The target is the regulatory protein RecX from Synergistales, possibly a single domain of it: MSKSLEKVVSEAINILSRREYTRWELGSKLLARNHPEDLVEKVLDEMEKAGYVDDREYARRFQETRDEWGYRRLRDELARRGIKRQVLDETLVFDEDAEFRKALRLVRSWETRLTEKQIVGRLMRRGFREDIAKGLARKSCGETS

The starting design is a 63-residue minibinder: RAALSAEDFADPSEAIAYLLEENRPTLERIPRSRRRRYRLLLRARRNGDPAALSFDDLPPDDQ

Modelled complex:
């Protein structure tokens, strides 16, 4: 028991020393190494208590480092990385005005003159909600006077 | 206190907590995305904020 437990902890430490992972990602790597599921869960619980695995902080840092992504893309990618719905709902709150301001800052940062359709396409690929992308593109291109 | 090992603990959770504390210096080396953010903070502090925490007050990264 102690040898197996030490092995799981040692491997978890080694994995985390290379880069940051969500709880699900780390657990998946440990399970792929054929460790008992109950031991993996206990190790993840203790690492979470100690702050070495923290999905809420992961989500917050993820958002802070991707200031050119809209809400939908941020949420979809964090979900793909195993962050549970409850954590997503707590850390990613849709704010229509904030989404608009973020999209506006992006459009203003683009140095090339773009058509309305091009602006909508770029914004939607970045995960901005369609009505916000269309409204901003119209204001950026088409409102003369 | 005599040298302890994980085998000295009957509760697996206590044994894990002990092992994590024994490896704290390694664990506090920041994952890559946190290391990049951490380095950016350190660079900003060196460049112009004399009231900022010193480099030694931050978690170890690239020692």
């Amino acid at each position: 028991m102690s040898k197996s437990l030490e092995k799981v902890v040692s491997e978890a430490i080694n994995i985390l020393s290379r880069r940051e992972y969500t709880r699900w990602e780390l657990g998946s790597k440990l399970l792929a190494r054929n460790h008992p599921e109950d031991l993996v869960e206990k190790v993840l619980d203790e690492m979470e208590k100690a702050g070495y695995v923290d999905d809420r902080e992961y989500a917050r840092r993820f958002q802070e480092t991707r200031d050119e992504w809209g809400y939908r893309r941020l949420r979809d990618e964090l979900a793909r990385r195993g962050i549970k719905r409850q954590v997503l709902d707590e850390t990613l709150v849709f704010d229509e005005d904030a989404e608009f301001r973020k999209a506006l800052r992006l459009v203003r940062s683009w140095e090339t003159r773009l058509t309305e359709k091009q602006i909508v396409g770029r914004l939607m690929r970045r995960g901005f909600r369609e009505d916000i992308a269309k409204g901003l593109a119209r204001k950026s291109c088409g409102e003369t006077s | 206190r005599a040298a302890l090992s994980a085998e000295d603990f009957a509760d697996p959770s206590e044994a894990i907590a002990y092992l994590l504390e024994e490896n704290r210096p390694t664990l506090e080396r920041i994952p890559r995305s946190r290391r990049r953010r951490y380095r950016l903070l350190l660079r900003a502090r060196r460049n112009g904020d004399p009231a900022a925490l010193s480099f030694d007050d931050l978690p170890p990264d690239d020692q």

The site on RecX is mostly helical. It includes a largely nonpolar stretch (L5, V9, I13, L16, V43, M47 and Y52) bordered by K42 and E46, a loop carrying R19 and E20, and a charge-rich segment from Y58 to E68, with R81 nearby. All structures and binding effects described here are model predictions, not experimental findings. Substitutions always refer to the binder, which starts without a reliably modelled position on the target.

The first candidate, E7D, is predicted to be harmless. It shortens an acidic side chain in the binder's N-terminal loop, and the binding mode is uncertain with either residue. The starting design remains the best so far.

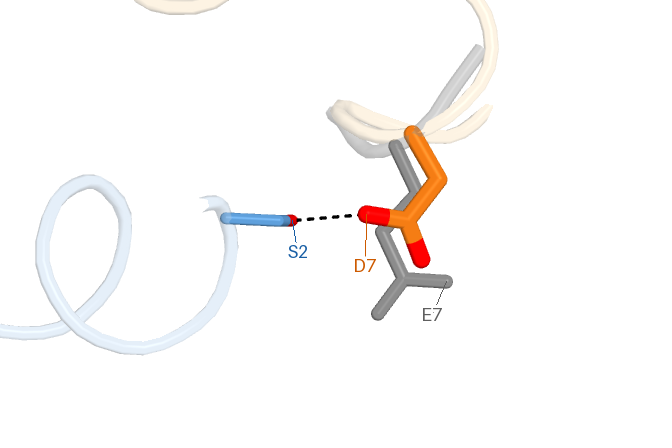
E7D near target S2, with the old side chain in gray, the new one in orange and target residues in blue. Only one of the repeated predictions is pictured each time, with dashes for its possible hydrogen bonds; only those that persist from model to model count as bonds in the text.

I16M underperforms the starting design in silico. A flexible methionine replaces a branched isoleucine in the binder's helix, but neither version docks convincingly, so contacts cannot explain the loss.

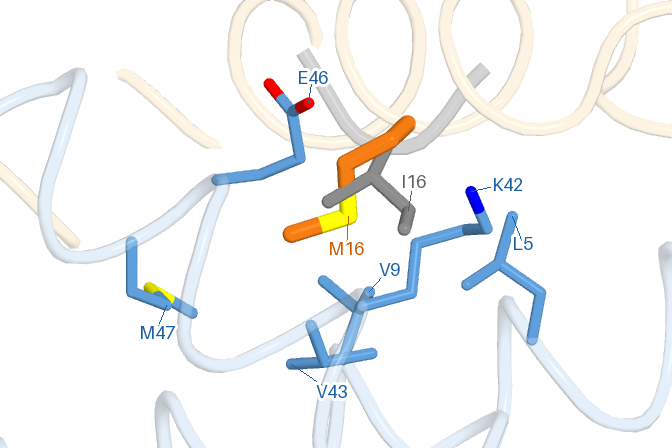
I16M with target L5, V9, K42, V43, E46 and M47.

I16W is also predicted to be harmful, and the placement stays uncertain. Since both replacements are hydrophobic, this position may depend on the shape of isoleucine as well as its nonpolar character. Isoleucine stays.

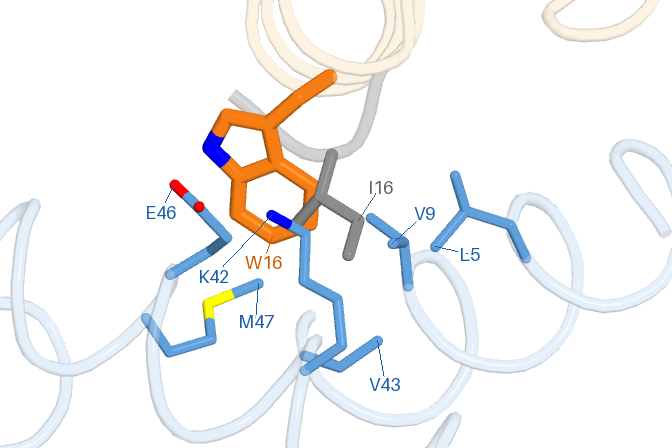
I16W with target L5, V9, K42, V43, E46 and M47.

Y38H outperforms the starting design in silico and becomes the best design so far. The binder now takes up a defined position, with its helical H38 lying against target R61 and E64 and hydrogen-bonding to E64. The compact imidazole may offer a donor at the right distance for that carboxylate, where tyrosine's hydroxyl would reach farther out.

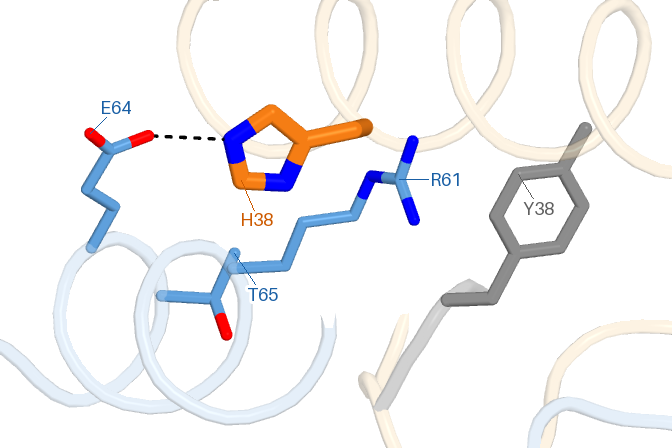
Y38H with target R61, E64 and T65, the old binder superposed on the new pose.

S13G is predicted to be harmful and is dropped. The binder's helical S13 rests against target E46, and with glycine the model no longer places the binder reliably. Losing a small contact and loosening the helix may be enough to unsettle a still marginal complex.

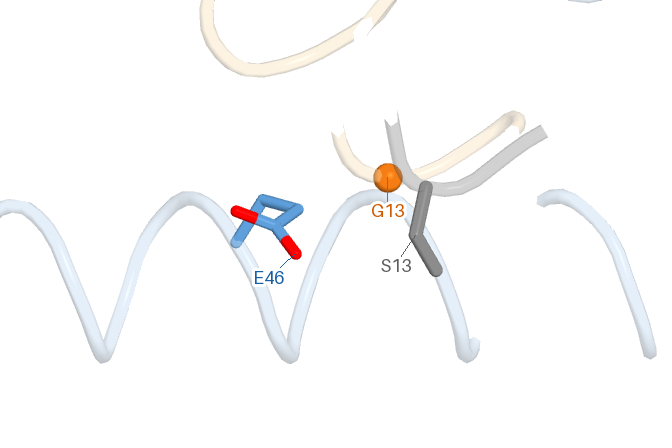
S13G beside target E46.

R34Y is predicted to be very helpful and joins H38 in the best design so far. The binder's R34, also in the helix, hydrogen-bonds to the backbone of target L16 and R19 and lies against target E20. Tyrosine keeps these interactions and adds packing against target R19, which binder D56 now touches too. A rigid, neutral ring probably suits this spot because it can lie along the target's arginine without bringing a second positive charge close to it.

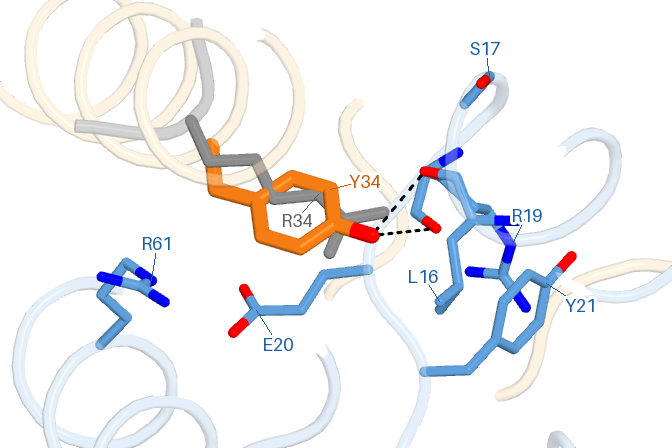
R34Y with target L16, S17, R19, E20, Y21 and R61.

S5T+S13A+H38Y underperforms the best design so far by a wide margin in silico. Binder position 5 has no consistent contact either way, and alanine at 13 still meets target E46. The restored tyrosine at 38, however, rests on target T65, giving up target R61 and the hydrogen bond to E64. Elsewhere, binder R35 comes close to the like-charged target R61, and binder L19, L42 and D56 lose packing contacts, although I16 and F55 gain some. The reversal at 38 is the likeliest cause, given the earlier gain from Y38H alone, but this candidate does not isolate it.

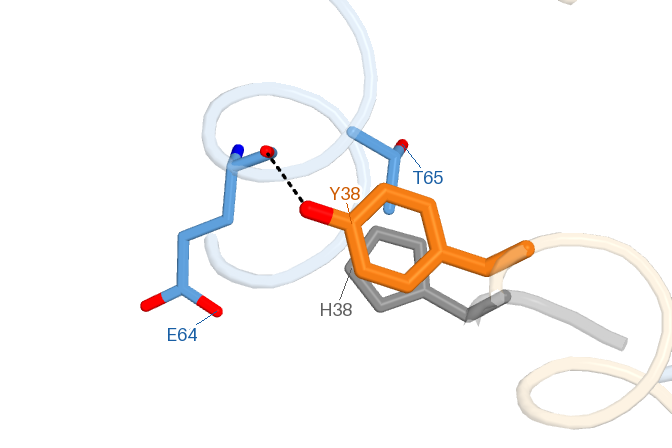
H38Y with target E64 and T65, the old binder superposed on the new pose.

H38M+R45Q+D62R is predicted to be very harmful, and the binder shifts on the target. Methionine at 38 packs against target R61 and T65 but cannot replace the hydrogen bond to E64. The binder's helical R45 forms salt bridges with target D67 and E68 and hydrogen-bonds to the T65 backbone, whereas glutamine only grazes target E64 and D67. Binder D56 also loses its salt bridge to target R19, and position 62 stays clear of the interface. The loss of several polar anchors plausibly explains the result, though their shares cannot be separated.

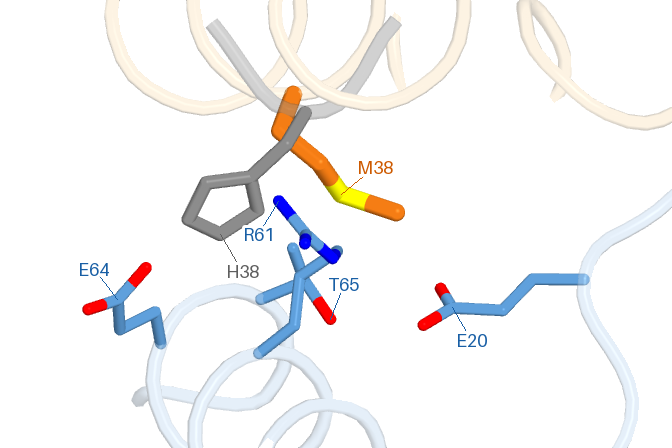
H38M with target E20, R61, E64 and T65.

E7D, now on the design carrying Y34 and H38, makes no real difference in silico. Aspartate keeps glutamate's contact with target S2 and adds a hydrogen bond to it, while binder P60 picks up target R18. Such peripheral contacts seem to be worth little, and E7 stays.

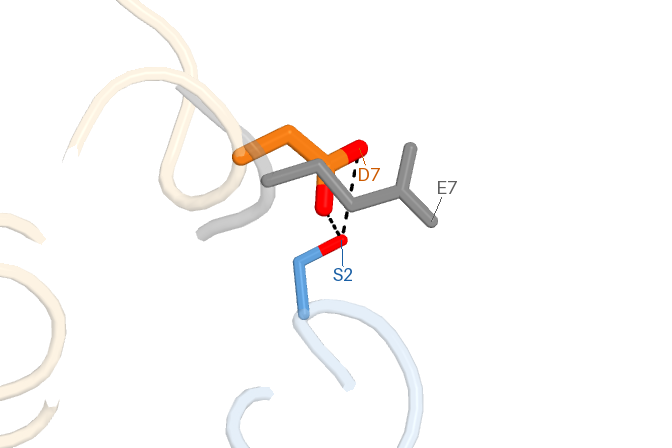
E7D beside target S2.

For P12W+L27V+H38D, the prediction is a large loss. The model can no longer settle on a binding mode. All three original residues, in the binder's helix, touch the target: P12 at K42, L27 at I13 and Y52, and H38 at R61 and E64. Tryptophan could crowd the first spot, valine could fall short of the second, and aspartate could be repelled by target E64. Any or all may be responsible.

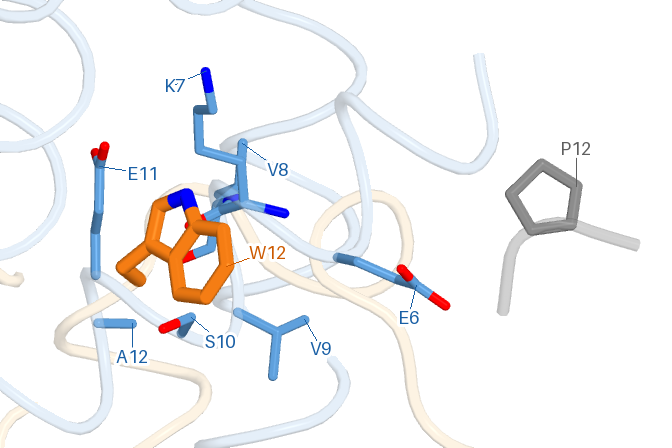
P12W with target residues E6 through A12, the variant superposed on the earlier design's pose.

S13G is predicted to be harmless this time, but is not adopted. Glycine retains only a faint contact with target E46, yet the binder stays in place. With Y34 present, the interface may be secure enough to absorb a change that upset it before.

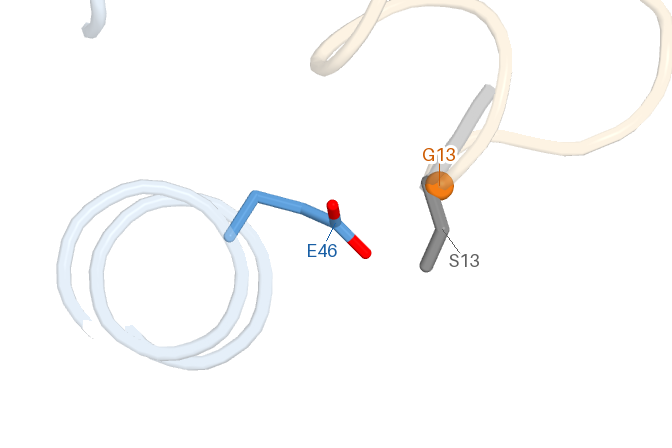
S13G next to target E46.

I16N badly underperforms the best design so far in silico. Binder I16 nestles among target L5, V43 and the side chains of K42 and E46, and with asparagine the binder loses its defined placement. A polar amide is probably a poor substitute against these carbon-rich surfaces. Together with the methionine and tryptophan results, this suggests a pocket that selects for both hydrophobicity and shape.

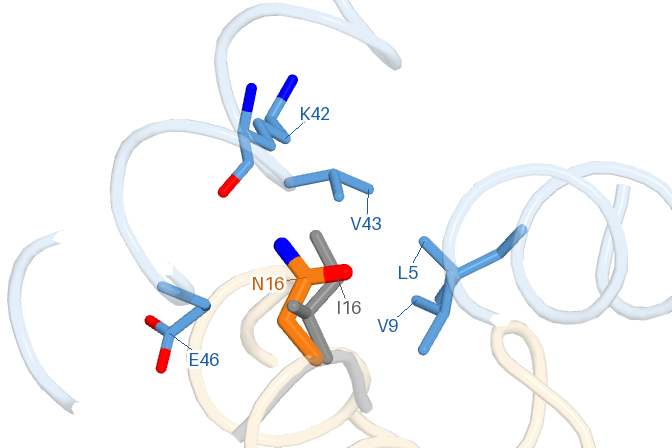
I16N with target L5, V9, K42, V43 and E46.

A6W+P31L+D62F is predicted to be helpful, and all three substitutions enter the best design so far. In the binder's N-terminal loop, A6 only brushes target S2 and E6, while tryptophan covers both and reaches target L5. In the helix, leucine at 31 turns proline's glancing contact with target Y52 into proper packing. Binder A15, I16 and L20 gain contacts with target L5, V9 and Y52 respectively, while binder E7 leaves target S2 and binder L19 leaves target L5. Fuller coverage of the nonpolar stretch is a reasonable explanation, and removing a proline may also help the helix. F62 makes no lasting contact, but no single substitution can be credited or ruled out.

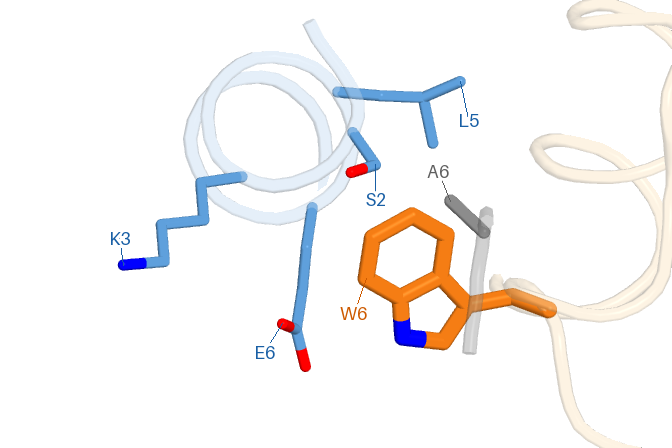
A6W with target S2, K3, L5 and E6.

Y18F leaves the in silico performance about the same and is not kept. Neither ring at this helical position engages the target consistently, so the hydroxyl has no evident role in the interface.

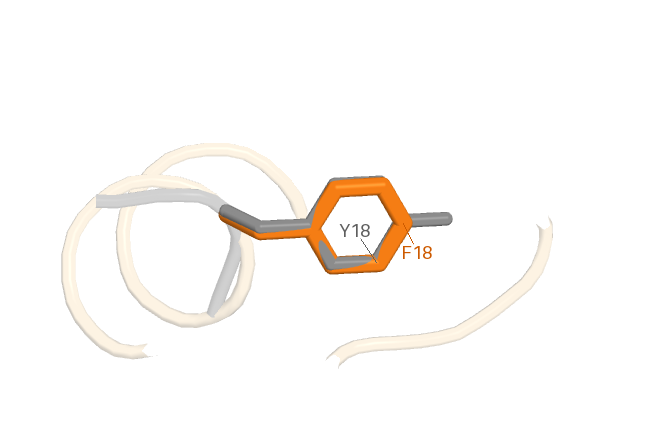
Y18F, with no target residue close enough to be drawn.

On this updated design, S13G is again predicted to be harmless. The contact with target E46 fades as before, which supports the view that it is dispensable once the rest of the interface is established. Serine stays.

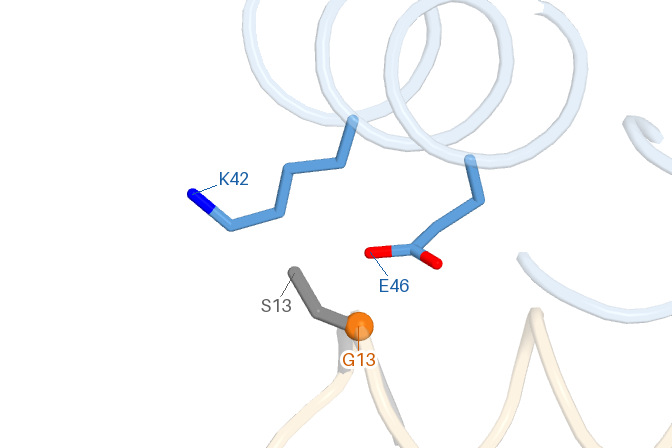
S13G with target K42 and E46.

R35E+L53P+D61L is predicted to be neutral and is not carried forward. The binder's helical R35 hardly meets target R61, whereas glutamate forms salt bridges with target R60 and R61. It also sits near the like-charged target E57, and packing is lost between binder H38 and target E64 and between binder R45 and target T65. These effects may cancel. Binder loop positions 53 and 61 have no regular contact before or after.

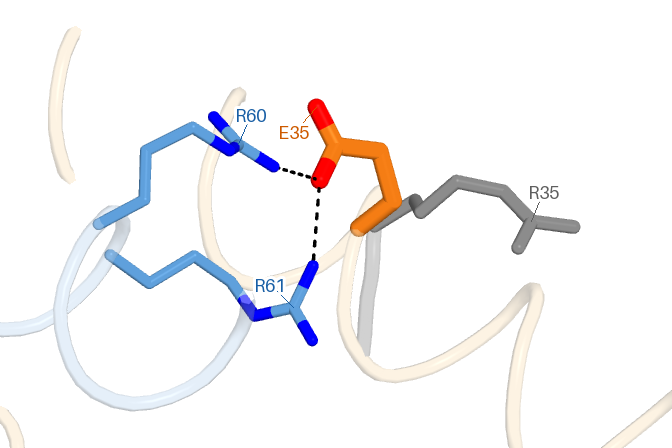
R35E with target R60 and R61.

E7D once more neither outperforms nor underperforms in silico. In this background, neither acidic residue holds a contact with the target. Binder W6 loses target S2 and binder A15 loses target L5 at no apparent cost, and E7 is retained.

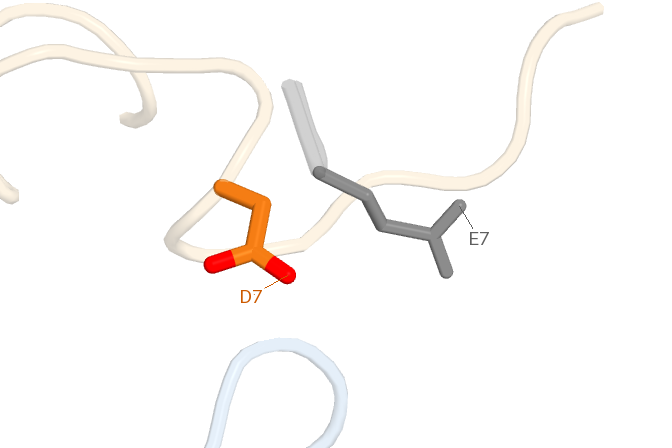
E7D, the old binder superposed on the new pose, with no target residue close enough to be drawn.

L41G+D56E+D61Y is predicted to be harmless, with no gain to carry forward. Glycine removes the packing of the binder's helical L41 on target T65. In the binder's C-terminal loop, D56 has salt bridges to target R19 and R81 and a backbone hydrogen bond with R19, while the longer glutamate merely skims target R66 and R81. Position 61 remains out of contact, and binder R45 adds packing on target D67. The contacts do not explain why so much can be lost so cheaply, though exposed salt bridges often contribute little.

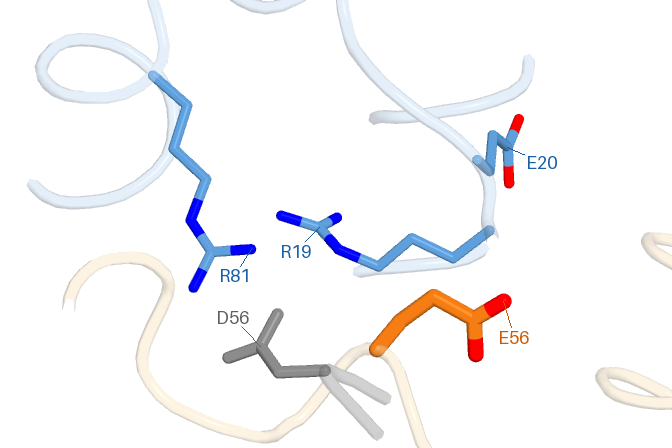
D56E with target R19, E20 and R81.

F55P performs about as well as the best design so far in silico, and is not adopted. Binder F55, in the same loop, packs against target Y58, R61 and F62, while proline touches only target R66. Binder L42 also loses target T65, and binder D56 loses its salt bridge to target R19. The lack of a penalty again suggests that this loop is a secondary part of the interface.

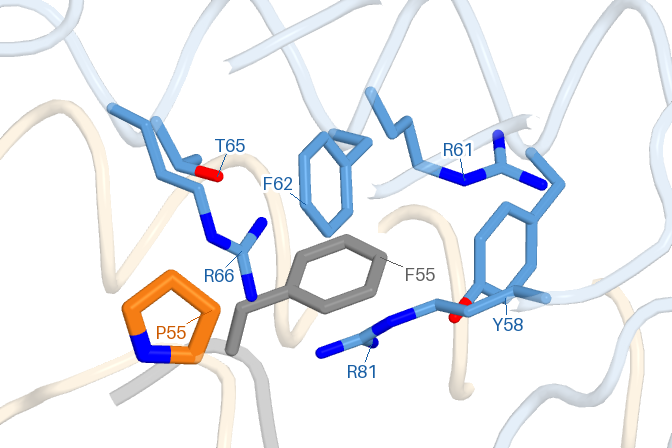
F55P with target Y58, R61, F62, T65, R66 and R81.

The best design overall carries A6W+P31L+R34Y+Y38H+D62F. It far outperforms the start in silico and has a confidently modelled interface: RAALSWEDFADPSEAIAYLLEENRPTLERILRSYRRRHRLLLRARRNGDPAALSFDDLPPDFQ

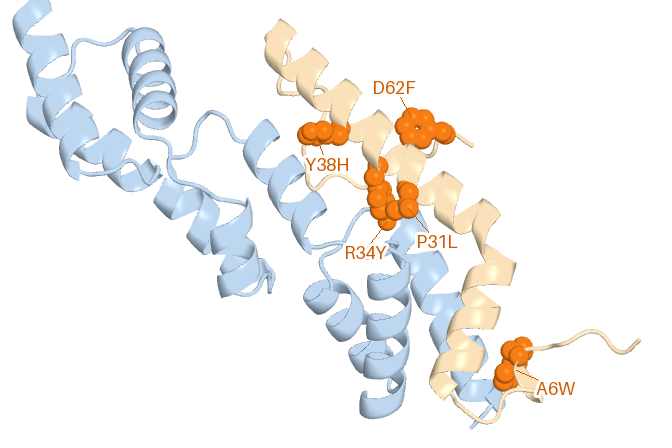
The final complex, with the target in pale blue, the binder in pale orange and side chains that differ from the start as orange spheres.

The predictions favor a binder whose helix covers the target's nonpolar stretch and holds its polar neighbors at a few specific points. Three binder positions have support from single substitutions. Position 16 favors isoleucine against target L5, V9, K42, V43 and E46. Position 34 favors tyrosine, which packs on target R19 and E20 and hydrogen-bonds to the backbone of target L16 and R19. Position 38 favors histidine, hydrogen-bonded to target E64. On the weaker evidence of combined substitutions, the predictions also favor a large aromatic residue at 6 over target L5, leucines at 27 and 31 against target Y52, and arginine at 45 facing target D67 and E68.

They argue against polar, bulkier or more flexible residues at binder position 16, against giving up H38, and against glycine at 13 while the interface is marginal. Binder positions 7 and 18 tolerate conservative changes, and 41, 55 and 56 appear more forgiving than their contacts suggest. Extra salt bridges or hydrogen bonds at the rim bring no predicted gain in these candidates.